# Mutating an antibody Fv against IspD

The target was 2-C-methyl-D-erythritol 4-phosphate cytidylyltransferase (IspD) from Wigglesworthia glossinidia brevipalpis.

Target sequence: MINHPEIIVIFPAAGIGKRMGYKYPKQYIKIKNKTILEHSISLFIDKIYVKKILIAINKKDYWFNKLSILKNKKINIVIGGKSRTESVISALKFVSKVDWVLVHDAVRPCLHKNDLNKLLKVINISPFGAILAAPIYDTVKKSYGNFISHTIKRNKLWRALTPQLFNLKILINCLKIITSKGEIITDESSALEKCGYKLNLVHGRSDNIKITYPEDLNFANFFINNIKE

Starting Fv, numbered sequentially along each chain: VH: QVQLVQSGAEVKKPGSSVKVSCKASGYTFSDYAMHWVRQAPGQGLEWIGYIIPIFGTAEYNQKFKDKATITADESTNTAYMELSSLRSEDTAVYYCAREGYESSGYLFDYWGQGTLVTVSS VL: DIQMTQSPSTLSASVGDRVTITCSASSSISDMHWYQQKPGKAPKLLIYAASSLESGVPARFSGSGSGTEFTLTISSLQPDDFATYYCQQYNSYPYTFGQGTKVEVK

Predicted starting complex, target first:
Amino acid sequence: MINHPEIIVIFPAAGIGKRMGYKYPKQYIKIKNKTILEHSISLFIDKIYVKKILIAINKKDYWFNKLSILKNKKINIVIGGKSRTESVISALKFVSKVDWVLVHDAVRPCLHKNDLNKLLKVINISPFGAILAAPIYDTVKKSYGNFISHTIKRNKLWRALTPQLFNLKILINCLKIITSKGEIITDESSALEKCGYKLNLVHGRSDNIKITYPEDLNFANFFINNIKE
Amino acid sequence: QVQLVQSGAEVKKPGSSVKVSCKASGYTFSDYAMHWVRQAPGQGLEWIGYIIPIFGTAEYNQKFKDKATITADESTNTAYMELSSLRSEDTAVYYCAREGYESSGYLFDYWGQGTLVTVSS
Amino acid sequence: DIQMTQSPSTLSASVGDRVTITCSASSSISDMHWYQQKPGKAPKLLIYAASSLESGVPARFSGSGSGTEFTLTISSLQPDDFATYYCQQYNSYPYTFGQGTKVEVK
């Protein structure tokens, strides 16, 4: 009876955001009267194929309860862990009856609809998944302390972005394997890589920025103004 | 504003086929499901099936799975429904309807004007 | 399949009357919708999620119910309200409609 793709989206949002210098987590900083978290969710919430949105928050998070987005029945809260990986695993415990999941950063408020659509079309051509990525344009240097060690060839190098699209069963299994070995990963796609799965790269826009430093707020404010549905 | 504009009325002989179009405007076509619903003369509404254009896969009411073929063309923002092996009981008005989501559920918020398909011997 | 059964099939009423239409589901459902259809026109959404009024729909329309029993009420019938009304479940595929209730001039 249910054979069409339905997708669950996971937002790991349990982090504190120390690098921004604010007294509260950076995902709750407002741009245009909406929090960064709300901007990051907004592209997904009205999509007919999005069944549920799982937001992994810190157990001591007292900012989320004030957001009007909680009124939406698609929004569900889980308690995250000490790491991004633990937060995603916590959310996956509540995922069922779907074949595909998206994982998206809580602080990427500038995602374009066309990039999301390109990523999702990989469902038709891959059993495993894909990530959005952008080419590296600047010369890349490896450091040794405060000195340049050498230049890394940038051809065929990509910045990993989110969302990242995964087969549910494969993601769960790979994360179990990685955590059993005690390995630390920075994104979920590396878990599949380490398990030998071939993920697609989908060329995404460079303005899909992750808000990391205070100056990124100015960029995000500008880019959000240029997003059109 | 959202609009769904369907192709014109058709008169067909038994055993033939017909393809009804539904051109969408005023919204992002690939983000919403497009449903087909029929209404025989003097009768109620009957759900046929749907497609989500971004995935290109269609789902059907079991009653219609051998009768109807639903497709979508993202480049023209147009959904299609083809009915095969037409019989007189297939005479009906055929509607396309957009399925959207409000905070409390799924609903058919916009409908096409309907396409009368008449099958006569 | 979830069957939706409307009562009555036809209702004769005068302007100003209070009109009540019922819809029964063959199994418990979370929510359902009500549509209005005038001759030669596509259906128009009135009530979604059993009780929520669609934008632009007059306040004389209301919906209630849960589980297997639902009602549509028109508090004071107006001339524009003579039409056929359908309930629809969206709990599971196939989506199914009630057979319709025609509200006509007495």

All structures and binding effects here were predicted by computation, and none was measured in an experiment.

## Mutant 1

The first mutations were heavy-chain Tyr27→Gly/Ser103→Phe/Ser104→Glu. The starting Fv could not be placed reliably on the target, so the old residues had no known partners.

This mutant was a poorer predicted binder than the start and was dropped. Its placement was also uncertain, leaving no contacts to explain the result.

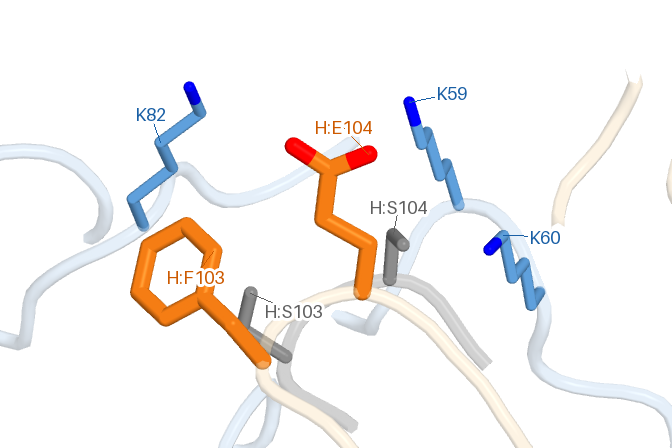
Heavy-chain Ser103→Phe/Ser104→Glu near target Lys59, Lys60 and Lys82, with the old binder laid onto the new pose, old side chains gray, new ones orange and target residues blue. Here and below, any dashes link polar atoms that lie close in one sampled model; only those that persist from model to model count as bonds in the text.

## Mutant 2

Heavy-chain Tyr27→Gly/Asp31→Glu altered CDR-H1 of the starting Fv, again with no dependable prior contacts.

The pair gave a better predicted binder and became the best design so far. The Fv now had a credible pose, with Glu31 against target Lys47 and Gly27 making no lasting contact. An acid suits a lysine neighbour, and glycine may have let the loop adjust, but neither mutation was tested alone.

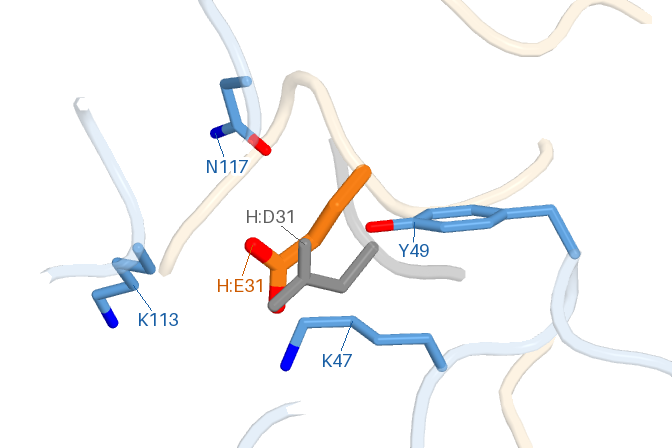
Heavy-chain Asp31→Glu with target Lys47, Tyr49, Lys113 and Asn117.

## Mutant 3

Next came heavy-chain Glu31→Asp/Ser104→Glu. Glu31 had rested on target Lys47, and Ser104 in CDR-H3 on target Lys73.

Predicted binding was about the same, and neither mutation was kept. Asp31 formed a salt bridge with Lys47 and also reached target Lys113 and Asn117, while heavy-chain Thr28 and Tyr32 gained hydrogen bonds to Lys113. Glu104, however, only grazed Lys73. Gains in one loop may have offset a loss in the other.

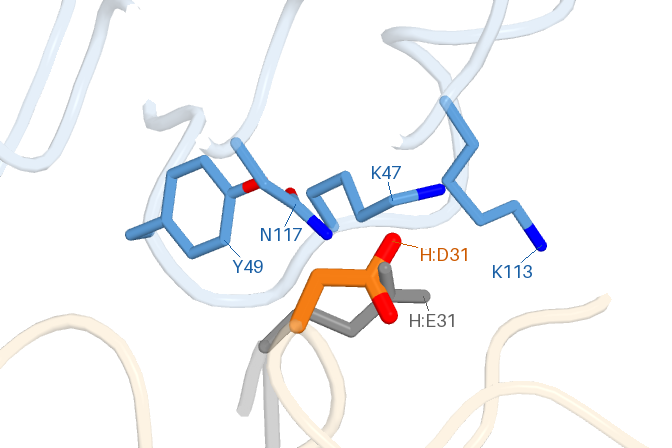
Heavy-chain Glu31→Asp with target Lys47, Tyr49, Lys113 and Asn117.

## Mutant 4

Heavy-chain Tyr106→Val was paired with light-chain Asn91→Val. The CDR-H3 tyrosine had lain against target Ile48, whereas the CDR-L3 asparagine had no stable partner.

The result was a far poorer predicted binder, which was discarded. It no longer docked convincingly. Valine may have been too short to replace the ring on Ile48, although the light-chain mutation could have contributed.

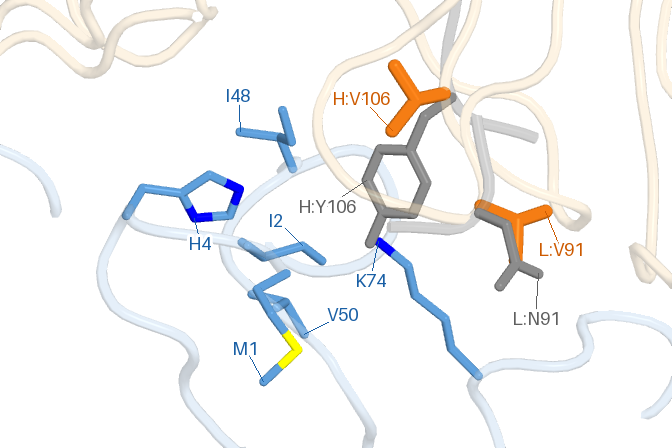
Heavy-chain Tyr106→Val and light-chain Asn91→Val with target Met1, Ile2, His4, Ile48, Val50 and Lys74.

## Mutant 5

Heavy-chain Glu59→Gln/Glu99→Gln/Glu102→Thr removed three negative charges. Glu99 in CDR-H3 had brushed target Ile48, while Glu102 in that loop and Glu59 in CDR-H2 had no persistent contacts.

This was a better predicted binder, and all three mutations were carried forward. Gln59 met target Ile2 and Asn3 and hydrogen-bonded to the Asn3 backbone, and the heavy-chain Ala58 backbone also bonded to Asn3. Gln99 bonded to the backbone of target Asp46, while Thr102 remained unengaged. Glutamine can donate a hydrogen bond where charged glutamate cannot, which plausibly helped beside acidic Asp46, but the credit belongs to the set.

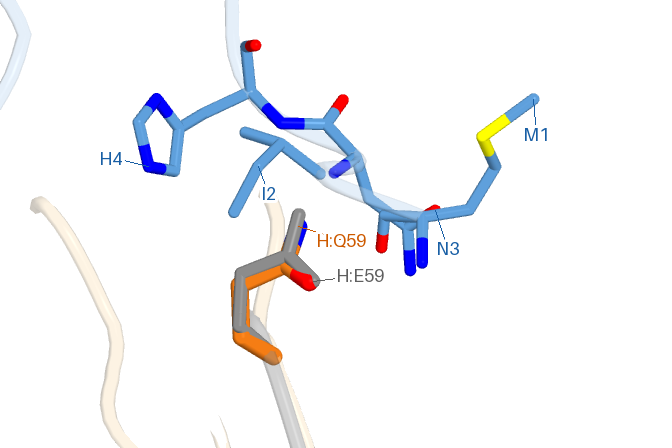
Heavy-chain Glu59→Gln with target Met1, Ile2, Asn3 and His4, the old binder laid onto the new pose.

## Mutant 6

This mutant carried heavy-chain Glu31→Asp/Thr57→Ile/Gln59→Glu/Ser103→Gly/Gly105→Glu. Glu31 had contacted target Lys47 and Asn117, and Gln59 target Ile2 and Asn3. The others made only glancing contacts: Thr57 in CDR-H2 with target Asn3 and His4, Ser103 with target Asn72 and Lys73, and Gly105 with Lys73.

Together they made a better predicted binder, now the best design so far. Asp31 formed a salt bridge with Lys47, as did Glu105 with Lys73. Ile57 settled against Asn3 and His4, and Glu59 hydrogen-bonded to both their backbones and to the Asn3 side chain, although the heavy-chain Ala58 bond disappeared. Gly103 had no steady partner, but neighbouring Ser104 bonded to the Lys73 backbone.

Charge pairing and a closer fit at the target's N-terminus probably helped, though no mutation was isolated. Positions 31 and 59 had both returned to their starting residues, a reminder that a successful set can include dispensable mutations.

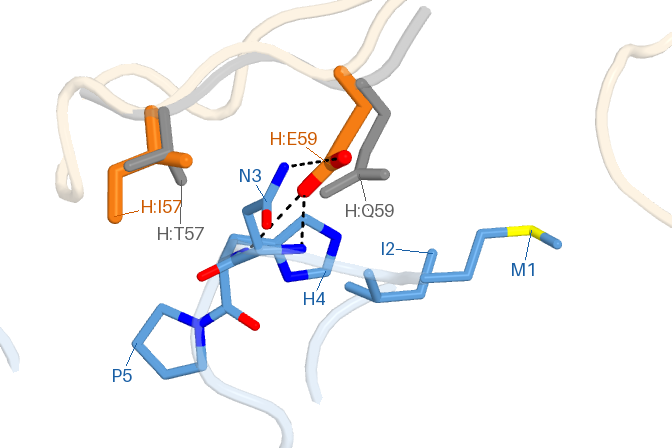
Heavy-chain Thr57→Ile/Gln59→Glu with target Met1, Ile2, Asn3, His4 and Pro5.

## Mutant 7

Heavy-chain Ile54→Leu/Gln99→Arg came with light-chain Tyr90→His. Ile54 in CDR-H2 had sat among target Tyr49, Asn117, Leu120 and Lys121. In this background Gln99 lay against target Ile48, and Tyr90 in CDR-L3 had no regular contact.

The mutant was a much poorer predicted binder and was set aside. Leu54 and Arg99 kept the old partners, but heavy-chain Ile52 lost target Tyr49, and heavy-chain Ser104 lost its bond to target Lys73. The bulky arginine may have displaced the surrounding loops.

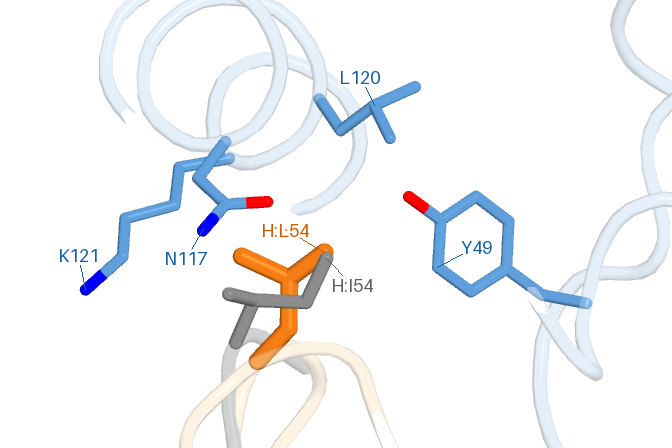
Heavy-chain Ile54→Leu with target Tyr49, Asn117, Leu120 and Lys121.

## Mutant 8

Heavy-chain Ile54→Leu/Gln99→Glu again replaced the residues on the target's Tyr49 patch and Ile48, respectively.

A poorer predicted binder resulted, and it was not kept. Both positions retained their partners, and the heavy-chain Gly103 backbone gained a bond to target Asn72. However, heavy-chain Phe55 came away from target Leu120, and heavy-chain Ser104 from target Lys73. Glutamate is about the size of glutamine, so its charge near target Asp46 is a possible cause.

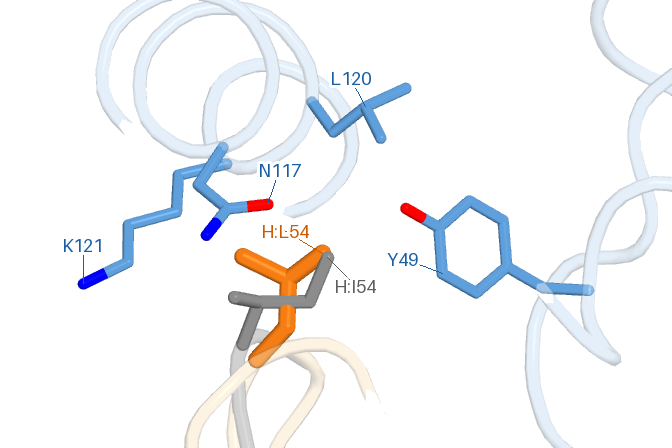
Heavy-chain Ile54→Leu beside target Tyr49, Asn117, Leu120 and Lys121.

## Mutant 9

Heavy-chain Ile54→Leu/Gly100→Ser/Thr102→Arg combined the same swap on the target's Tyr49 patch with mutations at two CDR-H3 positions that lacked stable contacts.

It was a comparable predicted binder, so the best design so far stood. Leu54 kept its neighbours, and neither Ser100 nor Arg102 engaged the target. Heavy-chain Ala33 and Tyr50 met target Ile48 as heavy-chain Gln99 left it, suggesting a rearrangement without net benefit.

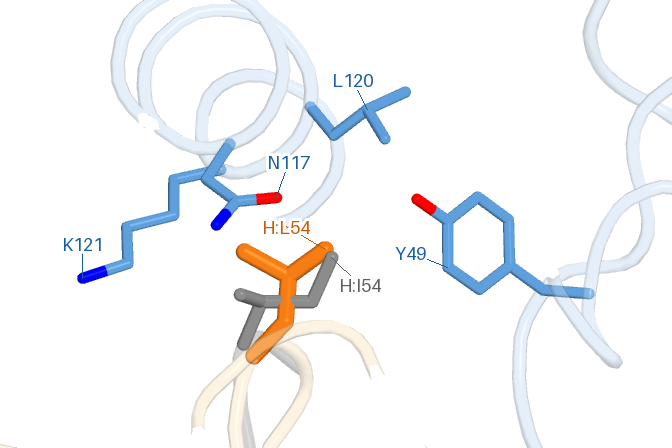
Heavy-chain Ile54→Leu among target Tyr49, Asn117, Leu120 and Lys121.

## Mutant 10

Here heavy-chain Ile54→Leu/Leu107→Tyr accompanied light-chain Tyr90→His. Ile54 had occupied the target's Tyr49 patch, while Leu107 in CDR-H3 and Tyr90 had no consistent partners.

This combination was a poorer predicted binder and was dropped. Leu54 held the patch, and Tyr107 and His90 found no partner. Heavy-chain Ser104 again lost its bond to target Lys73, which may have outweighed new contacts with target Ile48 and Asn72. Any effect of Tyr107 or His90 was probably indirect.

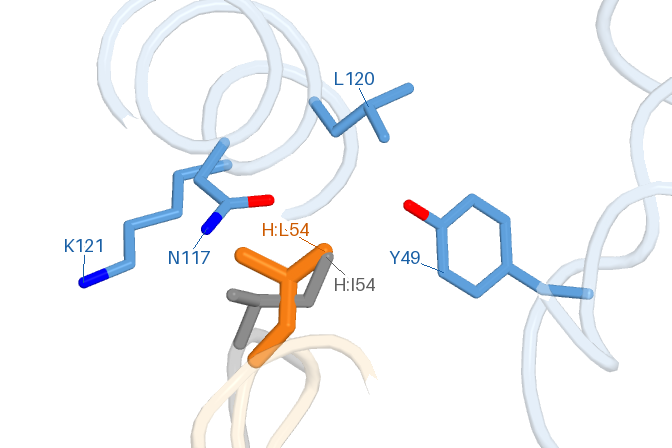
Heavy-chain Ile54→Leu near target Tyr49, Asn117, Leu120 and Lys121.

## Mutant 11

The mutations were heavy-chain Ile54→Leu/Thr102→Arg. Ile54 had touched target Tyr49, Asn117, Leu120 and Lys121, and Thr102 nothing consistently.

The pair produced a better predicted binder and was carried forward. Leu54 had the same partners and Arg102 had none, so their contacts did not explain the gain. Leucine's different branching may have fitted the patch better, or arginine may have influenced its loop. Mutant 9 differed only by also having heavy-chain Gly100→Ser, which evidently cancelled the benefit.

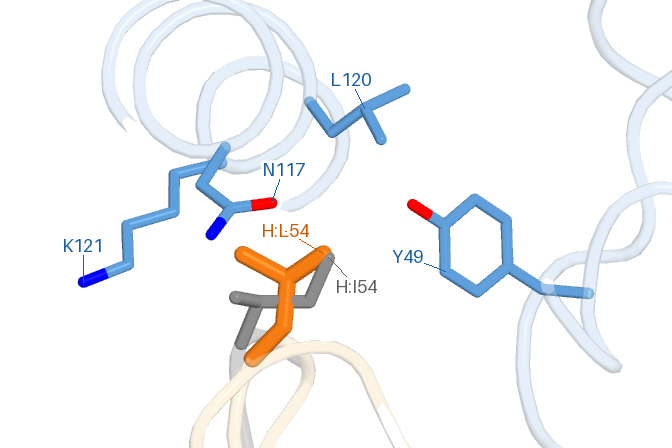
Heavy-chain Ile54→Leu alongside target Tyr49, Asn117, Leu120 and Lys121.

## Mutant 12

Heavy-chain Gly100→Ser was combined with light-chain Asp31→Asn/Tyr90→His. In the best design so far, Asp31 in CDR-L1 formed a salt bridge with target Lys73, Tyr90 now leaned on target Ile48, and Gly100 had no firm contact.

The mutant was an essentially equal predicted binder and was not adopted. Both light-chain contacts vanished, Ser100 added none, and heavy-chain Ala33 reached Ile48. That new contact may have compensated, or the lost ones contributed little.

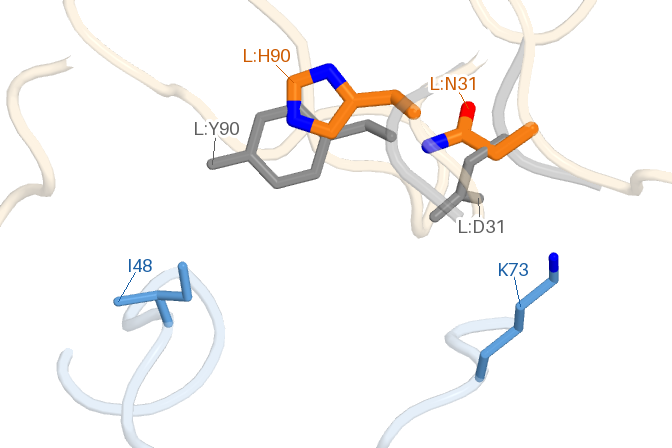
Light-chain Asp31→Asn/Tyr90→His with target Ile48 and Lys73.

## Mutant 13

Heavy-chain Gly100→Ser and light-chain Tyr90→His were then tried with light-chain Asp31 intact. Of the two replaced residues, only Tyr90 had a target partner, Ile48.

This was a slightly poorer predicted binder, also not kept. His90 lost Ile48, which may explain the dip, although heavy-chain Ala33 again picked it up. Since mutant 12 did no worse with light-chain Asn31, the light-chain salt bridge to target Lys73 appeared to add little in this background.

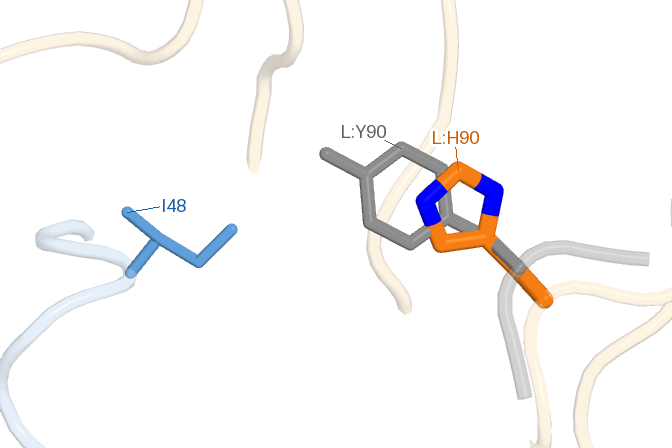
Light-chain Tyr90→His with target Ile48.

## Mutant 14

Heavy-chain Gln99→Tyr was made alone. In the best design so far, the glutamine hydrogen-bonded to the backbone of target Asp46.

The single mutation gave a far poorer predicted binder and was rejected. Tyr99 lay against target Ile48 without that hydrogen bond. Heavy-chain Ile52 and Phe55 lost target Tyr49 and Leu120, respectively, and new contacts from heavy-chain Ala33 and Tyr106 did not compensate. The ring probably both removed a polar anchor and shifted CDR-H2.

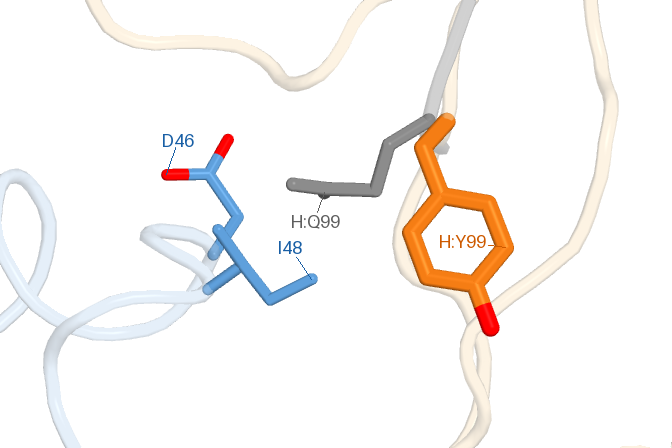
Heavy-chain Gln99→Tyr with target Asp46 and Ile48.

## The final design and what the target wants

Mutant 11 was the best overall, a far better predicted binder than the start, with a confidently modelled interface. Its net mutations were heavy-chain Tyr27→Gly/Ile54→Leu/Thr57→Ile/Glu99→Gln/Glu102→Arg/Ser103→Gly/Gly105→Glu.

Final sequence: VH: QVQLVQSGAEVKKPGSSVKVSCKASGGTFSDYAMHWVRQAPGQGLEWIGYIIPLFGIAEYNQKFKDKATITADESTNTAYMELSSLRSEDTAVYYCARQGYRGSEYLFDYWGQGTLVTVSS VL: DIQMTQSPSTLSASVGDRVTITCSASSSISDMHWYQQKPGKAPKLLIYAASSLESGVPARFSGSGSGTEFTLTISSLQPDDFATYYCQQYNSYPYTFGQGTKVEVK

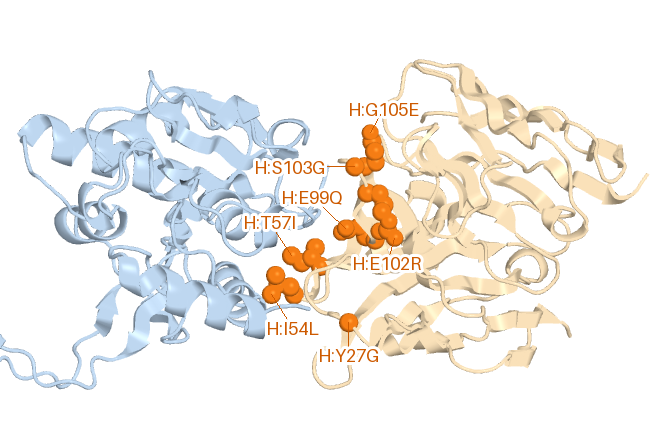
The final complex, with the target pale blue, the binder pale orange and side chains that differ from the start as orange spheres.

The predictions favored a hydrophobic centre, with heavy-chain Ile52, Leu54 and Phe55 covering the target's Tyr49 and Leu120 patch, and aromatic heavy-chain Tyr106 and light-chain Tyr90 on target Ile48. Around it they favored acids facing lysines, notably heavy-chain Asp31 and Glu105 at target Lys47 and Lys73. The target's N-terminus suited nonpolar Ile57 and hydrogen-bond-accepting Glu59 on the heavy chain. Much of this support came from grouped mutations or modelled contacts alone.

The clearest preferences were heavy-chain Gln99, a neutral amide able to bond to the target's Asp46 backbone, and glycine over serine at heavy-chain position 100. The predictions argued against tyrosine at position 99 and, less directly, against arginine or glutamate there, shrinking heavy-chain Tyr106, or pulling heavy-chain Ser104 away from target Lys73.